A nanobody against a lichenan-specific enzyme IIB component

A methionine on one helix of the target lay among the aromatic and aliphatic side chains of a nanobody's framework. The target was the lichenan-specific enzyme IIB component of a bacterial phosphotransferase system. All structures described here were computed, and every statement about binding rests on a prediction for the interface, with nothing measured.

Target sequence: MKILLVCAGGMSTSLVMKKIRAAFGEDEADWSVNADSVENLEQIIDDYDVVLLGPQIGYKKNQLLEMAKEKNKPLDVINSMDYGMGNGINILKQIKKMINK

Starting nanobody: QVQLQESGGGLVQAGGSLRLSCAASGNTRSINAVGWYRQAPGKERELVASINIYGDTNYADSVKGRFTISRDNAKNTVYLQMNSLKPEDTAVYYCAALTLTDIDGGGGQYNASFYWGQGTQVTVSS

Modelled complex:
Amino acid sequence: MKILLVCAGGMSTSLVMKKIRAAFGEDEADWSVNADSVENLEQIIDDYDVVLLGPQIGYKKNQLLEMAKEKNKPLDVINSMDYGMGNGINILKQIKKMINK
Amino acid sequence: QVQLQESGGGLVQAGGSLRLSCAASGNTRSINAVGWYRQAPGKERELVASINIYGDTNYADSVKGRFTISRDNAKNTVYLQMNSLKPEDTAVYYCAALTLTDIDGGGGQYNASFYWGQGTQVTVSS
């Protein structure tokens, strides 16, 4: 699974990616997490299996969801509380629910 | 700065109900989401329910169908309605808020800060 985080930037993006990677077990051994800007999303979305939006750009969800749905890519906003806590385990659970695992 | 004040905790029989309240004050316009956490003795604090500024809600699997989070914007208050309570729900319940503050006047940079209430005890007797 290739996971894309789409954020406005800032230090919490790097921390959240680290926390998600740290939550990977044997079942996620070949999974990856990358981050990019919302401006690049339409160009790169086909390279990824699942898209998470940072809470800072949560207002763009409905707009981006239409494009992601057309490309058959799950897209949702990271739970704001888990993002703020850096709870990689819960964020991974959210990702697995989005991809039906 | 944001201040959070919980209320509504107490002792209740199994099968009973309680409603927790979390009143927010200070810079409440910066709040992006509010969540309820709980911590039983010797256990990690866990997210129970959350609601964001768009009205999206999330629940821990252990409380789905029994607990409901809601928001009253006029009162700057978030509620947790807890029904069909079990002894396993016994914990200190904490309200928490994620704030996002624009630091560059619309350039896309945000400070994220996390604020906690003092906690309110919920005890469910069998």

That methionine, M81, was met by binder Y37, L47 and F114, and nearby M85 by Y37, F114 and W116. Binder N32 and S50 hydrogen-bonded to target S80 and N79, respectively, while CDR2 reached target G58 and Y59, and CDR3 reached P55 and Q56. Each mutant was made from, and compared with, the best design so far, called the reference.

With L98F in CDR3, computed binding went up. Leucine had rested against target S80, whereas phenylalanine also reached P55, Y83 and G84. The broad ring probably covered surface that the smaller side chain had left open. This mutant became the reference.

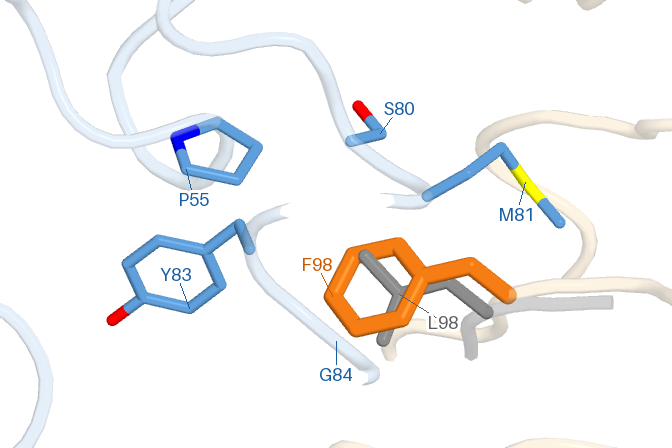
L98F beside target P55, S80, M81, Y83 and G84, with the old side chain gray, the new one orange and target residues blue. Each close-up shows one of several predicted models, with close polar atoms joined by dashes; a bond that most other predictions lack is treated as absent in the text.

Pairing G35T in CDR1 with Y54K in CDR2 sent computed binding sharply down. Binder G35 had grazed target M81, and Y54 had lain against G58 and Y59, hydrogen-bonding to the latter's backbone. The mutant could not be placed reliably, and neither swap could be singled out.

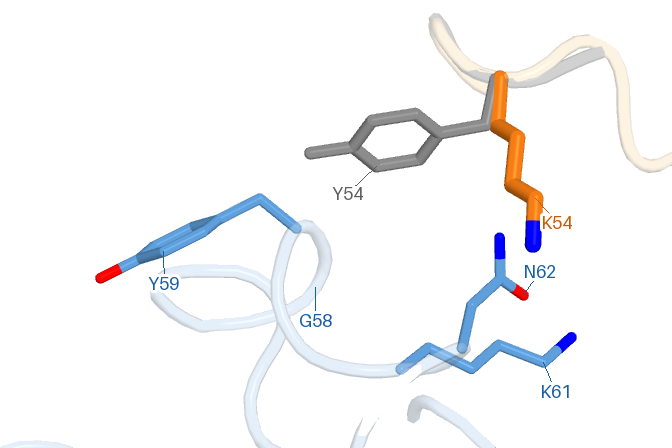
Y54K laid onto the reference pose, near target G58, Y59, K61 and N62.

The CDR3 swap N111K left computed binding about level. Neither asparagine nor lysine made lasting contact with the target, so the added charge apparently had little to act on. The swap was not kept.

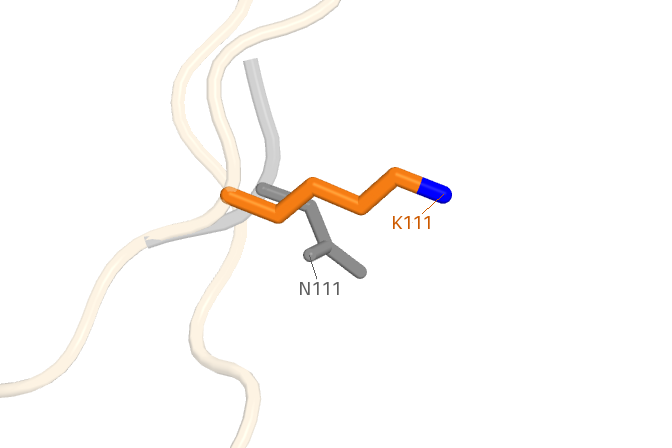
N111K, with no target residue near enough to be drawn.

Computed binding fell steeply when Y54V was combined with A97F in CDR3. Valine lost the tyrosine's hold on target G58 and Y59, and phenylalanine found no steady partner where alanine had brushed M81. Binder N32 gained a hydrogen bond to the backbone of target P55, but F98 parted from target Y83. Either swap could have contributed.

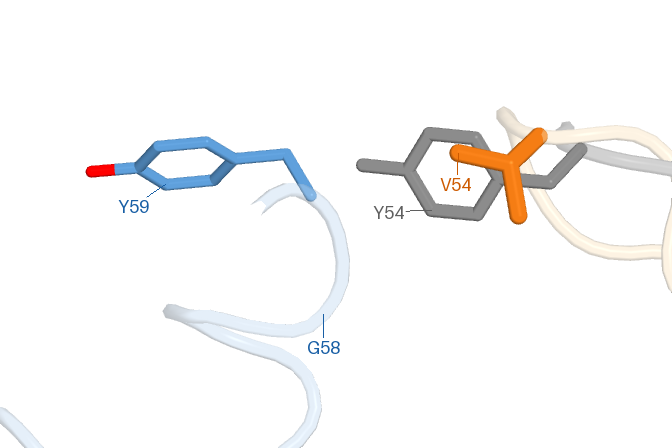
Y54V with target G58 and Y59.

S50W in CDR2 drove computed binding far down. Serine had hydrogen-bonded to target N79, and with tryptophan no dependable arrangement of the complex emerged. A bulky indole probably could not fit where the small hydroxyl had sat.

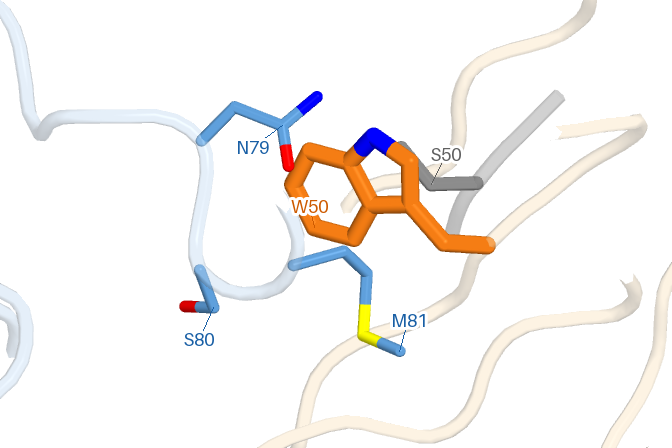
S50W with target N79, S80 and M81.

After F98T, computed binding went down. Threonine contacted target S80 and M81 but gave up P55, Y83 and G84. Elsewhere, binder Y37 gained packing against target M85, and the backbone of A112 a hydrogen bond to target S12. These gains seemingly could not replace the ring's coverage.

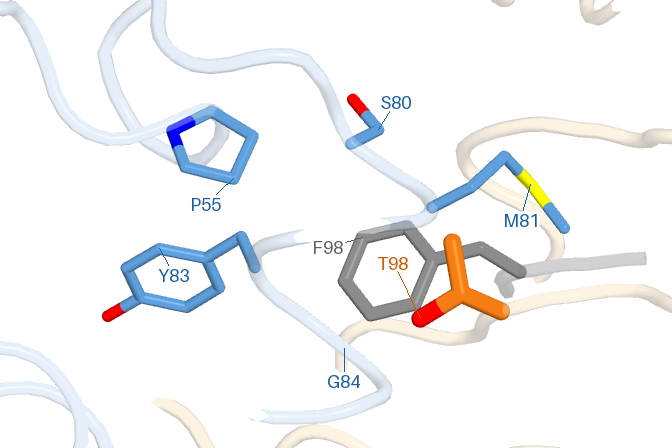
F98T with target P55, S80, M81, Y83 and G84.

G35V together with D56Y in CDR2 lowered computed binding greatly. The original glycine and aspartate had only skimmed target M81 and K61, respectively. Both replacements added bulk, but without a trustworthy model of the mutant complex the cause stayed unresolved.

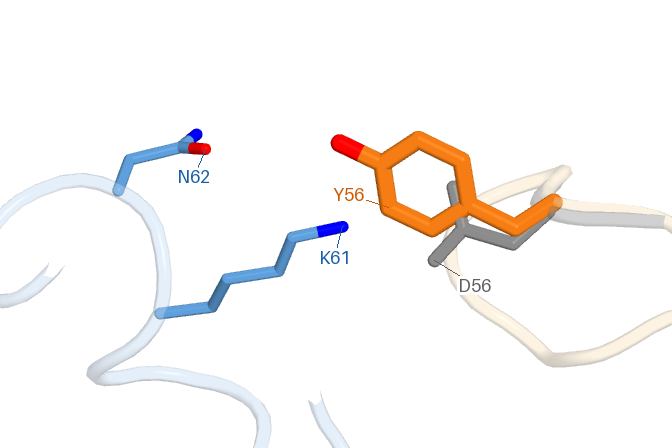
D56Y laid onto the reference pose, near target K61 and N62.

Computed binding hardly moved with V34Y in CDR1. Tyrosine, like valine, made only glancing contact with target M81, suggesting that its extra bulk lay outside the interface. The reference kept its valine.

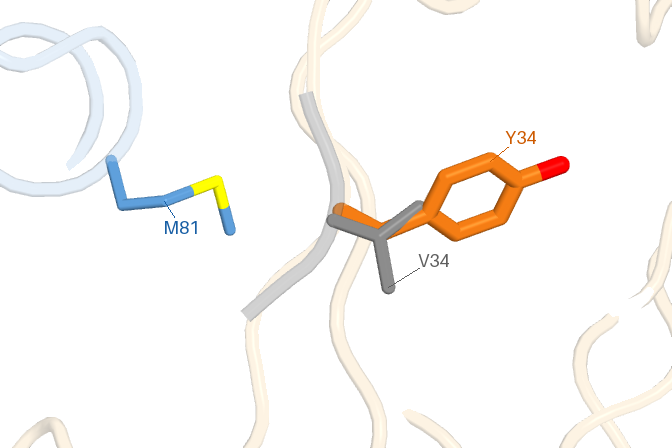
V34Y with target M81.

Y54R brought computed binding down. Arginine still lay against target G58 and hydrogen-bonded to its backbone, but the packing and backbone bond with Y59 were gone. A flexible, charged chain appeared to suit this stretch of helix less well than a flat ring tipped with a hydroxyl.

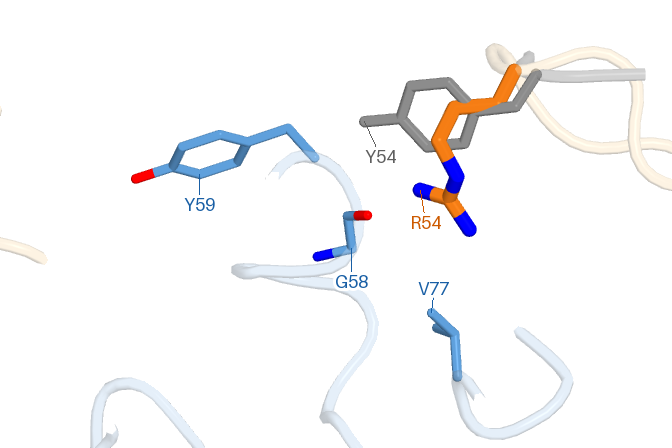
Y54R with target G58, Y59 and V77.

In the mutant carrying S50D and the CDR3 swap L100N, computed binding went down. Aspartate preserved the hydrogen bond to target N79 and added contact with M81. Asparagine merely brushed target Q56, where leucine had nestled against both P55 and Q56. The nanobody also shifted: its Y37 gained contact with target M85, its L47 left M81, and its D61 lost a salt bridge to target K97.

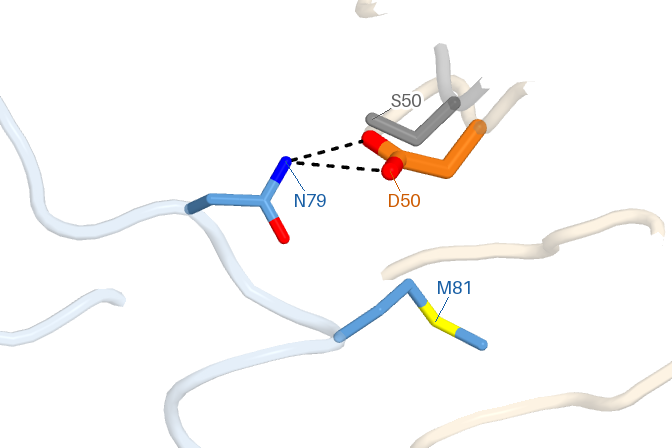
S50D with target N79 and M81.

On its own, L100N took computed binding far down, and the nanobody had no well-defined placement. A polar amide was probably a poor substitute for leucine against the nonpolar ring of target P55. The milder loss in the preceding mutant hinted that S50D had partly compensated, although that swap was never tested alone.

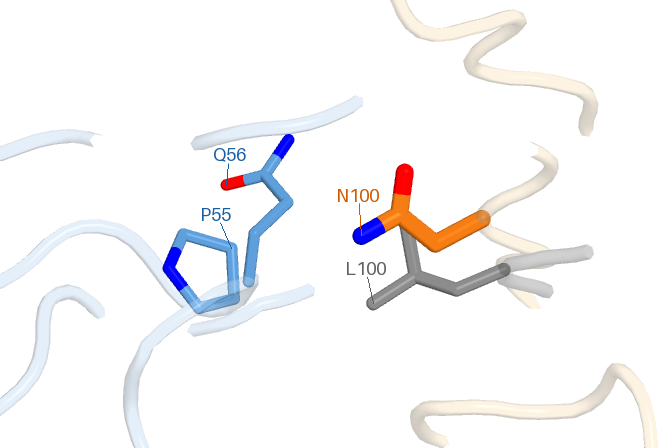
L100N with target P55 and Q56.

Y54F with Y110R in CDR3 produced a large drop in computed binding. Phenylalanine, lacking the tyrosine hydroxyl, kept no stable contact with target G58 or Y59. Arginine only skimmed target Q56 and Y59, where binder Y110 had leaned on Q56, and the salt bridge from binder D61 to target K97 disappeared. The hydroxyl at position 54 may have served as an anchor, but the paired swaps could not establish this.

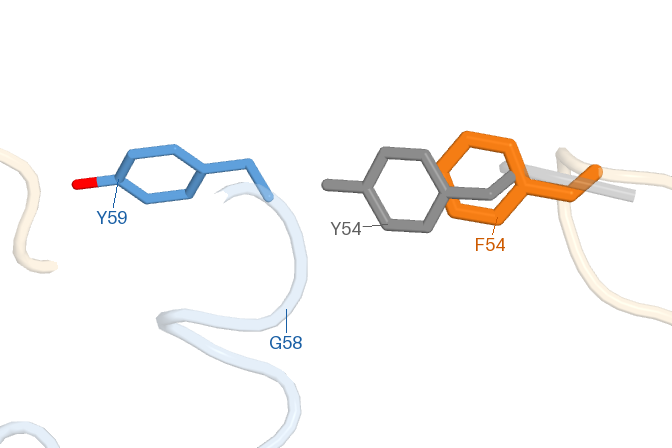
Y54F with target G58 and Y59.

Computed binding went down sharply with G35E, and no reliable complex was predicted. Glycine's faint contact with target M81 may have marked a space too tight for a side chain, a reading that also fitted the mutants containing threonine or valine there.

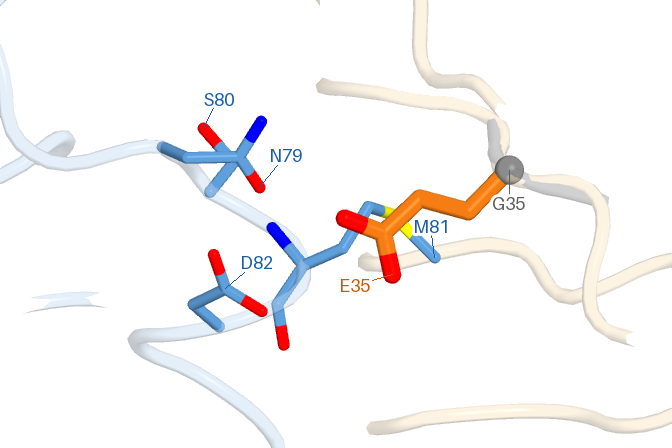
G35E laid onto the reference pose, near target N79, S80, M81 and D82.

The single swap D56L cut computed binding heavily and left the nanobody's position uncertain. Aspartate had made only marginal contact with target K61, too little to explain the loss. Longer-range attraction to that lysine may have mattered, since neither leucine nor the earlier tyrosine supplied a negative charge.

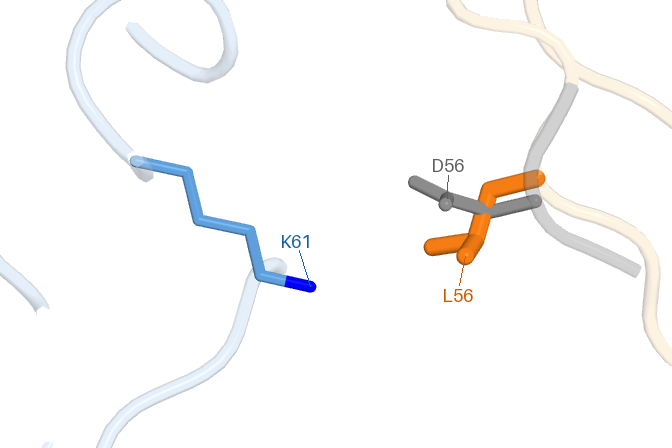
D56L with target K61.

When Y110K and A112P were made together in CDR3, computed binding went up. Lysine touched target Q56 more lightly than tyrosine had, while proline grazed S12 and Q56 where alanine had had no consistent partner. Such slight contacts did not account for the gain. Proline may have stiffened the loop, but neither swap was isolated. Both joined L98F in the new reference.

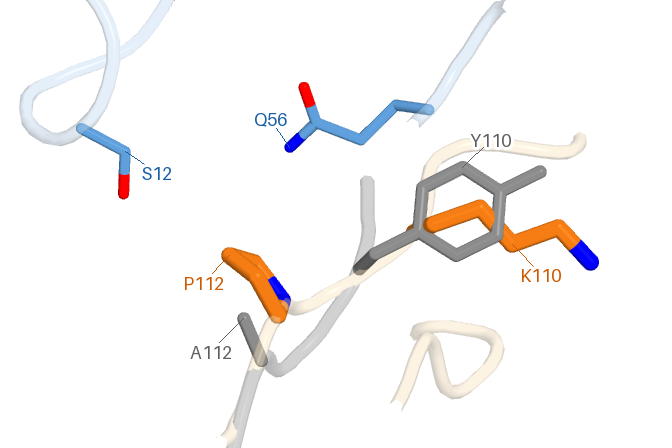
Y110K and A112P with target S12 and Q56.

F98H pushed computed binding far down. Histidine lost target P55 and made only weak contact with S80, M81, Y83 and G84. Aromatic character alone was apparently insufficient, as this smaller, more polar ring did not reproduce the close fit of phenylalanine.

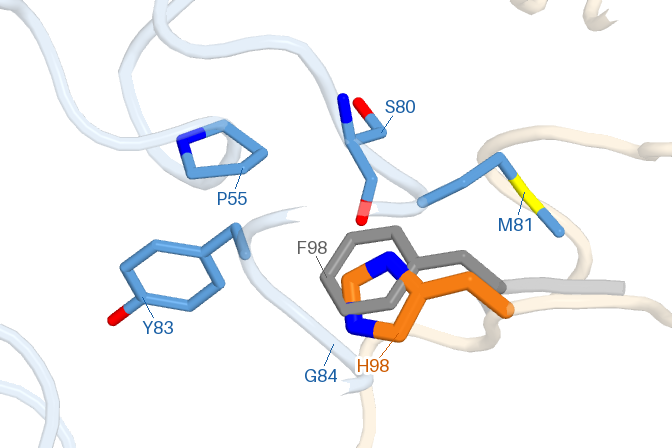
F98H with target P55, S80, M81, Y83 and G84.

With G35L, computed binding dropped steeply, and no credible bound arrangement remained. Leucine is ordinarily a good partner for methionine, yet beside target M81 it fared as poorly as glutamate. Size therefore seemed a likelier obstacle than charge at this binder position.

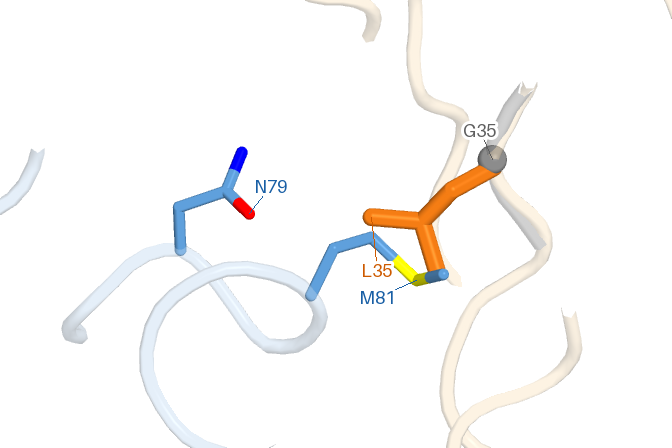
G35L laid onto the reference pose, near target N79 and M81.

The best design overall carried L98F, Y110K and A112P. Its computed binding stood far above that of the starting nanobody, and its interface was predicted with moderate confidence.

Final nanobody: QVQLQESGGGLVQAGGSLRLSCAASGNTRSINAVGWYRQAPGKERELVASINIYGDTNYADSVKGRFTISRDNAKNTVYLQMNSLKPEDTAVYYCAAFTLTDIDGGGGQKNPSFYWGQGTQVTVSS

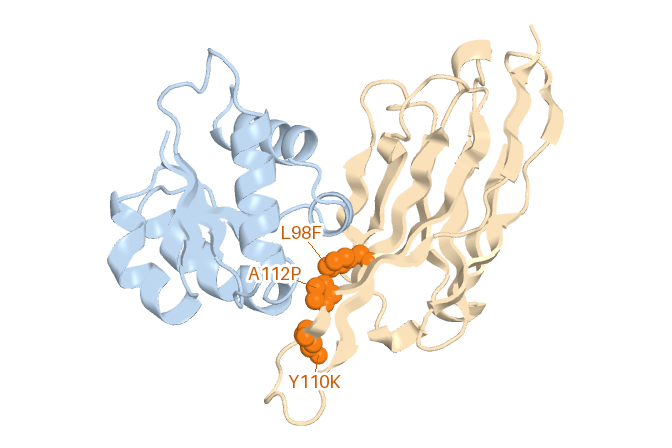
The whole final complex, with the target pale blue, the binder pale orange and side chains that differ from the start as orange spheres.

The predictions favored a binder that covered target M81 and M85 with hydrophobic side chains, here Y37, L47, F114 and W116, although these were never varied. Beside them, they favored phenylalanine at binder position 98, spanning target P55, S80, Y83 and G84, over leucine, threonine or histidine. They also favored keeping binder Y54 against target G58 and the Y59 backbone, nonpolar L100 against Q56, acidic D56 near K61, and a small hydrogen-bonding residue at position 50 facing N79. Lysine at 110 and proline at 112 were preferred as a pair, while positions 34 and 111 tolerated the swaps tried. The changes to avoid in the binder, by these predictions, were adding a side chain at G35, crowding position 50, replacing Y54 or D56, and putting polar groups at 98 or 100.